# Reading a minibinder interface, mutation by mutation

The target is a putative sensory transduction regulator from Actinomycetota.

Target sequence: MSADVVRDYLTANEIEFDELNPGVFSVSLPGEKKLQIAVRLDVGAHALGIHAFVCRKPDENHERVYRWLLERNLRLYGVAFAVDQLGDIYLDGRLPLSAITDEELDRVIGSVLSYADDSFNQILELGFATSIRKEWEWRKLRGEPTANLEAFRGWLESGADPSPN

Starting binder: MSESKKEILEEYERAVRRNFPYLKKEKFKNYTIEEAVEFELKKLKEIIEESETKEELYDAVREKLGDVLKVDLYLLIYIGNKFE

Predicted starting complex, target first:
Amino acid sequence: MSADVVRDYLTANEIEFDELNPGVFSVSLPGEKKLQIAVRLDVGAHALGIHAFVCRKPDENHERVYRWLLERNLRLYGVAFAVDQLGDIYLDGRLPLSAITDEELDRVIGSVLSYADDSFNQILELGFATSIRKEWEWRKLRGEPTANLEAFRGWLESGADPSPN
Amino acid sequence: MSESKKEILEEYERAVRRNFPYLKKEKFKNYTIEEAVEFELKKLKEIIEESETKEELYDAVREKLGDVLKVDLYLLIYIGNKFE
Repeated sequence: MSADVVRDYLTANEIEFDELNPGVFSVSLPGEKKLQIAVRLDVGAHALGIHAFVCRKPDENHERVYRWLLERNLRLYGVAFAVDQLGDIYLDGRLPLSAITDEELDRVIGSVLSYADDSFNQILELGFATSIRKEWEWRKLRGEPTANLEAFRGWLESGADPSPN
Repeated sequence: MSESKKEILEEYERAVRRNFPYLKKEKFKNYTIEEAVEFELKKLKEIIEESETKEELYDAVREKLGDVLKVDLYLLIYIGNKFE
């Protein structure tokens, strides 16, 4: 039934997953900026639930981070950025059972991957700016590589606050 | 154990659970999720107990945990900033 469609889709596309319970899938998608994107797919009574972990609760600039996410929601397909009770950031959505097809799953999964991966560095820059700057300065003092901080070099070297906002 | 070290272990456990399908393919082919969690937490706990400085922690984490989780910038920074 609907769970079989999801399972067959994930298998046919060689997407890494584990079926925790019938119709409950733990999925891992590879990104470029966010290297692994964890997605839970839950076939319920009326809809497929889609829950993708993006980032833990920001340390700072909460208003700027959440406003930025809300603005991006205006252009998203099938899912939206959301914040849970712990303050963690997710992409969350529901797909009616009647819409569960290979084509729609491919569209939604591809969208989740793209949205999580494309937003990751901006969320870090705004929400973890102090920690990133502290890590940058610490690595410079030790002479350690800074390659994985390259995305943030522009504002790190300028001393300016993260942009936008 | 200190509160910050407990927070590091809790965050790592959540990361292992979230990424289990990836970890199963890469390292834990024949493990259950609970076995993988137990293995990873034991490794991190040993690293924390053996590390006296942030430098020692970062070196050990990068060497011993990086291949398992493909630790992104955030997780490494989080662990390092919580370690005292």

All structures and binding outcomes here are computed predictions, not measurements.

## Helix 1 and the target's strands

Problem 1. The binder's E11 grazes target R56, and its R18 rests on target A38 and F53. What do E11K and R18K do together?

Solution. Predicted affinity decreases sharply, no reliable pose emerges, and the starting design remains the parent. Lysine keeps arginine's charge but lacks its flat guanidinium group, which may suit target F53. The charge reversal E11K could also contribute.

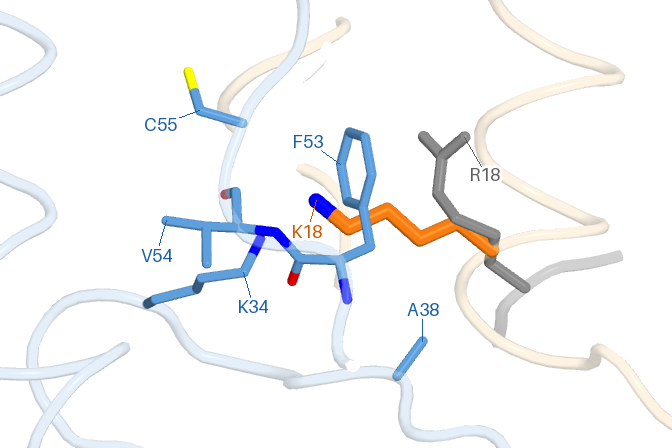
R18K overlaid on the parent's pose near target A38 and F53, with the old side chain gray, the new one orange and target residues blue. These views use one predicted model apiece and draw its polar contacts as dashes; the text follows the consensus of the predictions, so the two can differ.

Problem 2. What if R18F offers target A38 and F53 a ring, while Y22S shrinks the side chain lying against target Q36?

Solution. The pair is predicted to be strongly deleterious and is dropped. With no convincing pose, we can only suspect that arginine's reach, tyrosine's broad surface or both are missed.

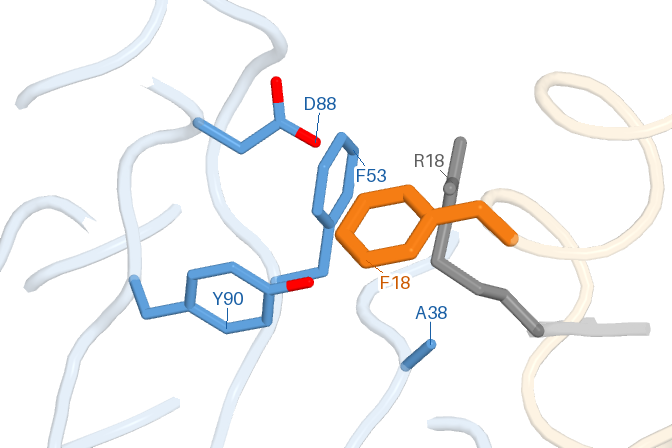
R18F overlaid on the parent's pose beside target A38 and F53.

Problem 3. Binder N19 brushes target Q36, while E55, in binder helix 3, lies against target W138 and R142. How do N19S and E55R fare?

Solution. A large decrease in predicted affinity leaves the parent in place. The binder's placement is uncertain, but repulsion between the new arginine and target R142 is a plausible cause.

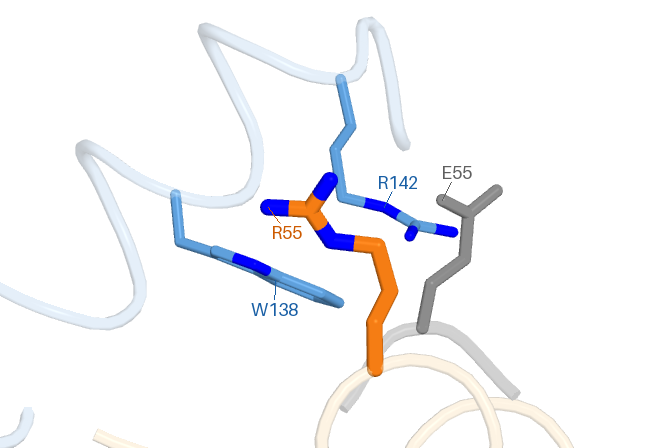
E55R overlaid on the parent's pose beside target W138 and R142.

## Helices 3 and 4 and their connecting loop

Problem 4. Binder R17 has no steady partner, and binder N81 only skims target S131 and K134. What follows from R17Y and N81H?

Solution. This step is predicted to be deleterious and is discarded. It gives no dependable pose, and the sparse original contacts do not explain the loss.

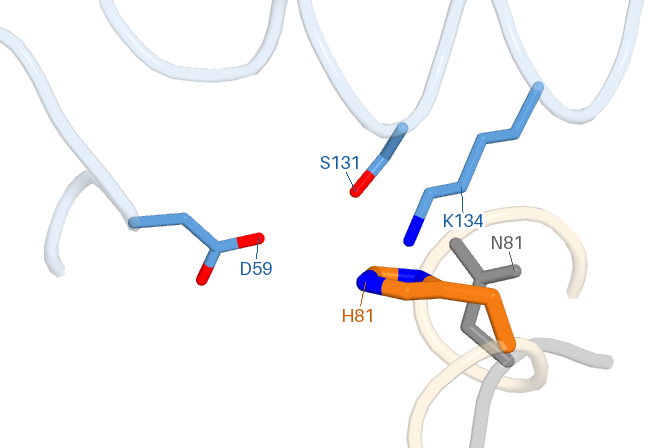
N81H with target S131 and K134.

Problem 5. Suppose N81Y puts tyrosine beside target S131 and K134, and K25N replaces the lysine salt-bridged to target E16. Which way does the prediction move?

Solution. Predicted affinity falls steeply, with no clear binding mode, so the parent stands. Neutral asparagine cannot keep the salt bridge, which may be the cost, though the added ring could also interfere.

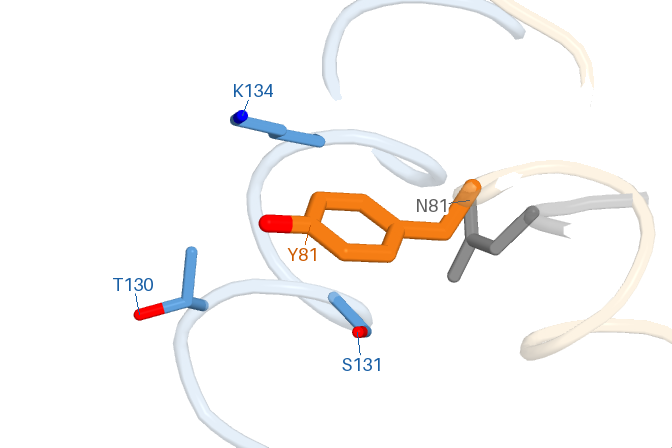
N81Y with target T130, S131 and K134.

Problem 6. Binder K54 leans on target W138, and binder R62 forms a salt bridge with target E144. What happens with two aromatics, K54W and R62Y?

Solution. Predicted affinity decreases, and neither is kept. The pose is unresolved, but rigid rings may fit poorly where flexible chains sat.

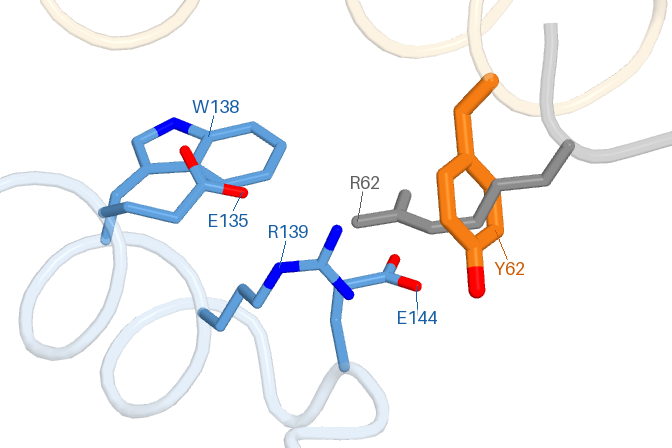
R62Y among target E135, W138, R139 and E144.

Problem 7. Binder Y58 contacts target W138 and E135, hydrogen-bonding to the latter, while binder Y74 meets target R56 and F128. What do you expect of Y58F and Y74L?

Solution. Together they are predicted to be beneficial, and this design becomes the parent. Binder F58 keeps both neighbours without the hydrogen bond, binder L74 settles on target L124 and F128, and binder V71 gains contact with target Q36. Leucine probably suits that hydrophobic patch, though either mutation could drive the gain.

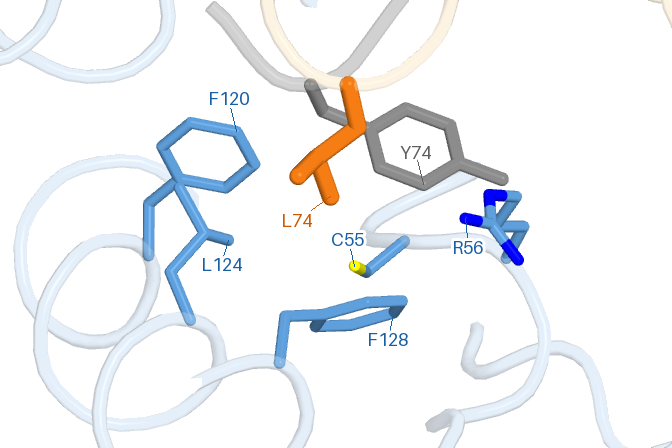
Y74L near target R56, L124 and F128.

Problem 8. In this parent, N81 hydrogen-bonds to target S131, and L74 sits on target L124 and F128. Where do L74F and N81D lead?

Solution. They lead to much lower predicted affinity and no trustworthy pose, so both are dropped. Phenylalanine may crowd the patch, and aspartate's side chain cannot donate a hydrogen bond as asparagine's can.

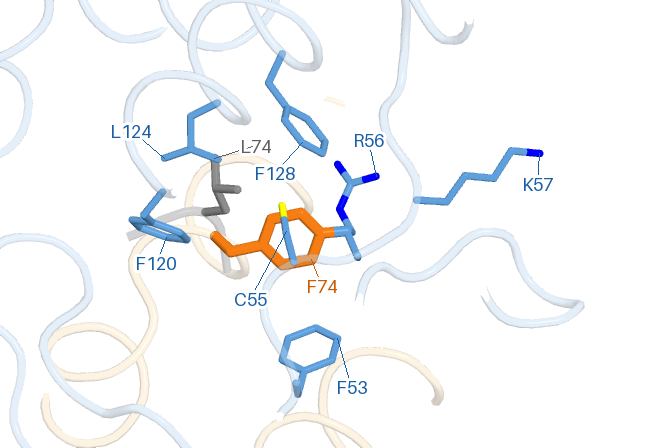
L74F near target F53, F120, L124 and F128.

Problem 9. Now L74F, at the same patch, comes with Y22R, which replaces the ring against target Q36. What is the result?

Solution. This pairing is also predicted to be strongly deleterious, without a settled pose, and the parent is unchanged. Suspicion falls on the shared L74F, but both partner mutations alter contacts too.

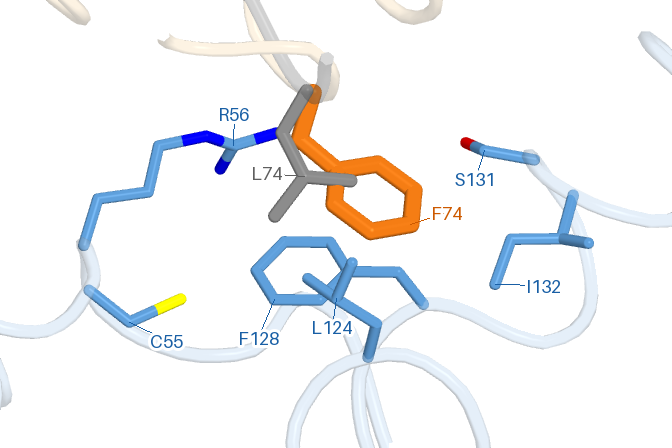
L74F near target L124, F128 and I132.

## Contacts along helices 1 and 4

Problem 10. Binder P21 nestles against target E16, F17, S26, V27 and S28, and binder I77 against target S131 and E135. How do the charges of P21K and I77E play out?

Solution. Predicted affinity drops greatly, and the pair is set aside. No pose is reliable, but lysine may not fit proline's compact seat, and glutamate may repel target E135.

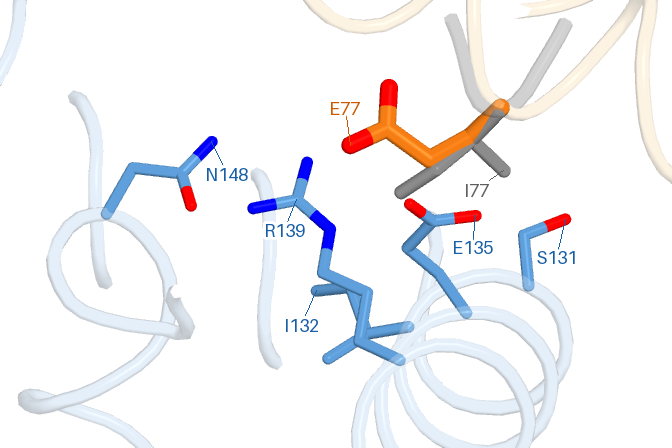
I77E with target S131, E135 and R139.

Problem 11. Neither D72 nor G80 of the binder touches the target consistently. What comes of D72E and G80L?

Solution. Predicted affinity increases greatly, and both join the parent. Binder E72 just brushes target F53, as binder L80 does target W138. Elsewhere, the binder's R14 and F58 gain contacts with target L86 and R142, respectively. The mutated residues' light contacts hardly explain so large a gain; replacing flexible glycine may steady helix 4.

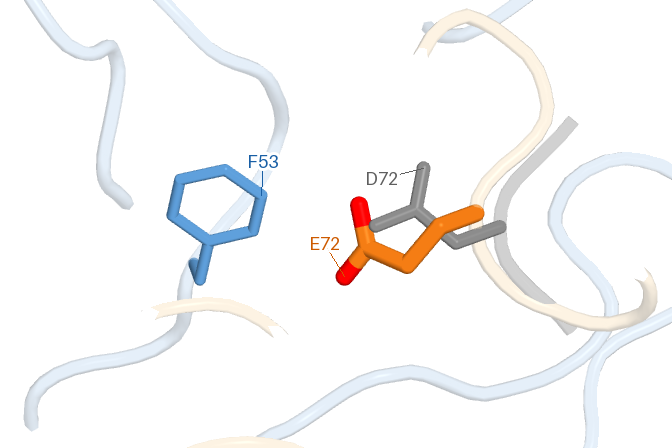
D72E beside target F53.

Problem 12. Y22S and K54N shorten the side chains resting on target Q36 and W138, respectively. What is their joint effect?

Solution. It is predicted to be highly deleterious, and the parent stays. The binder finds no definite pose, perhaps because small polar groups cannot replace the packing surface of a ring or of lysine's long chain.

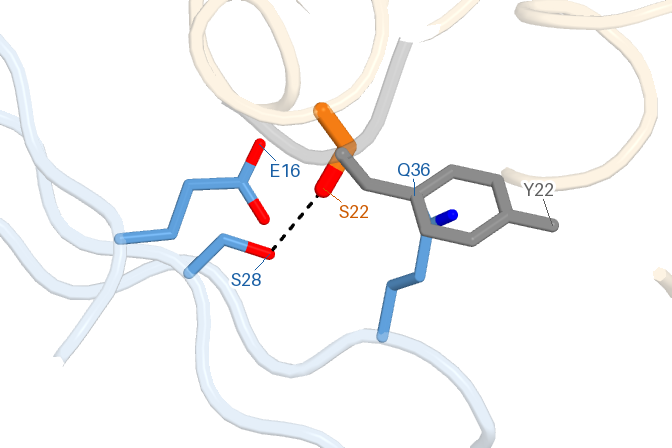
Y22S with target E16, S28 and Q36.

## Helix 3 and the target's charged residues

Problem 13. Binder R62 pairs with target E144 but also lies near the positive target R139. Binder L73 touches target L124, N148 and L149. How do R62L and L73P compare?

Solution. Predicted affinity increases, and both are carried forward. Binder L62 lies against target E144, and binder P73 against target F120. The binder's F58, L74 and L80 gain packing with target R139, I132 and W138, respectively. Relief of repulsion may outweigh the lost salt bridge, and proline may stiffen the loop.

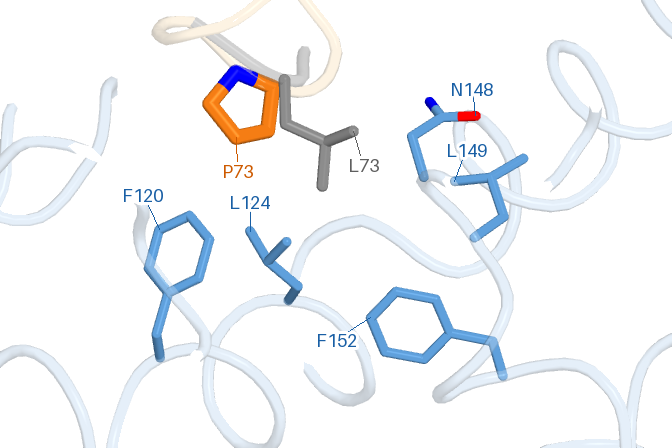
L73P among target F120, L124, N148 and L149.

Problem 14. Binder K25 bridges to target E16, and binder E55 meets target W138 and R142. What do K25D and E55D bring?

Solution. They bring a large decrease in predicted affinity and are discarded. Binder D55 forms a salt bridge with target R142, and binder N19 a hydrogen bond with target Q36. However, the binder's D25 and D59 now face like charges, target E16 and E144, and its R18, F20 and P21 lose contacts. Repulsion probably loosens helix 1.

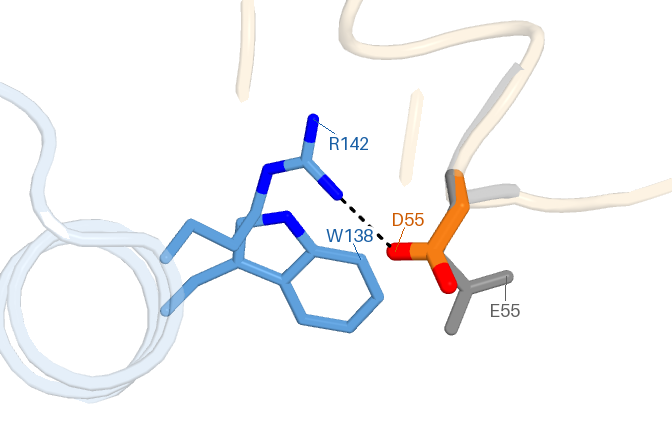
E55D beside target W138 and R142.

Problem 15. Binder L62 rests on target E144, while binder L76 grazes target E135 and R139. What about L62F with L76I?

Solution. The step is predicted to be deleterious, so the parent is retained. Binder F62 reaches target R139 as well as E144, and binder I76 presses on target E135. Yet binder F20 loses target D18, and binder P21 loses target E16 and V27. Extra bulk on one side may tilt the other away.

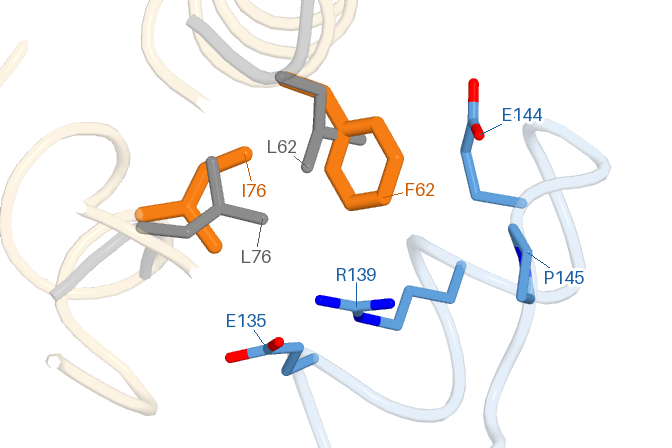
L62F and L76I with target E135, R139, E144 and P145.

## The whole interface

The best design carries Y58F, R62L, D72E, L73P, Y74L and G80L, and its predicted affinity is far above the starting design's.

Final sequence: MSESKKEILEEYERAVRRNFPYLKKEKFKNYTIEEAVEFELKKLKEIIEESETKEELFDAVLEKLGDVLKVEPLLLIYILNKFE

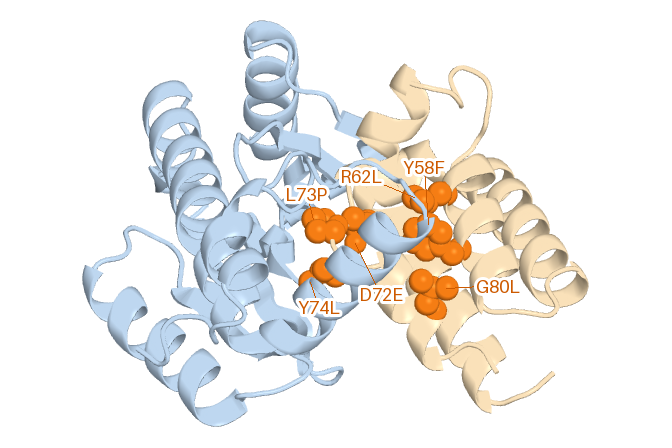
The final complex, with the target pale blue, the binder pale orange and side chains that differ from the start as orange spheres.

Because mutations come in pairs, preferences at single positions are inferences. On binder helix 1, the predictions favor keeping R18 against target A38 and F53, compact P21 on the strands, aromatic Y22 against target Q36, and positive K24 and K25 opposite target D18 and E16.

Against the target's helices, they favor the binder's long K54, acidic E55 and hydrophobic F58 and L80 around target W138, with binder D59 paired to target R142. Moderately sized nonpolar binder residues complete the interface: L62 by target E144, P73 on target F120, L74 on target L124, F128 and I132, and I77 along target S131, K134 and E135.

The predictions disfavor aromatic rings at binder positions 62 and 74, small polar residues at 22 and 54, replacements for binder R18 or N81, and like charges facing target E16, E135 or R142.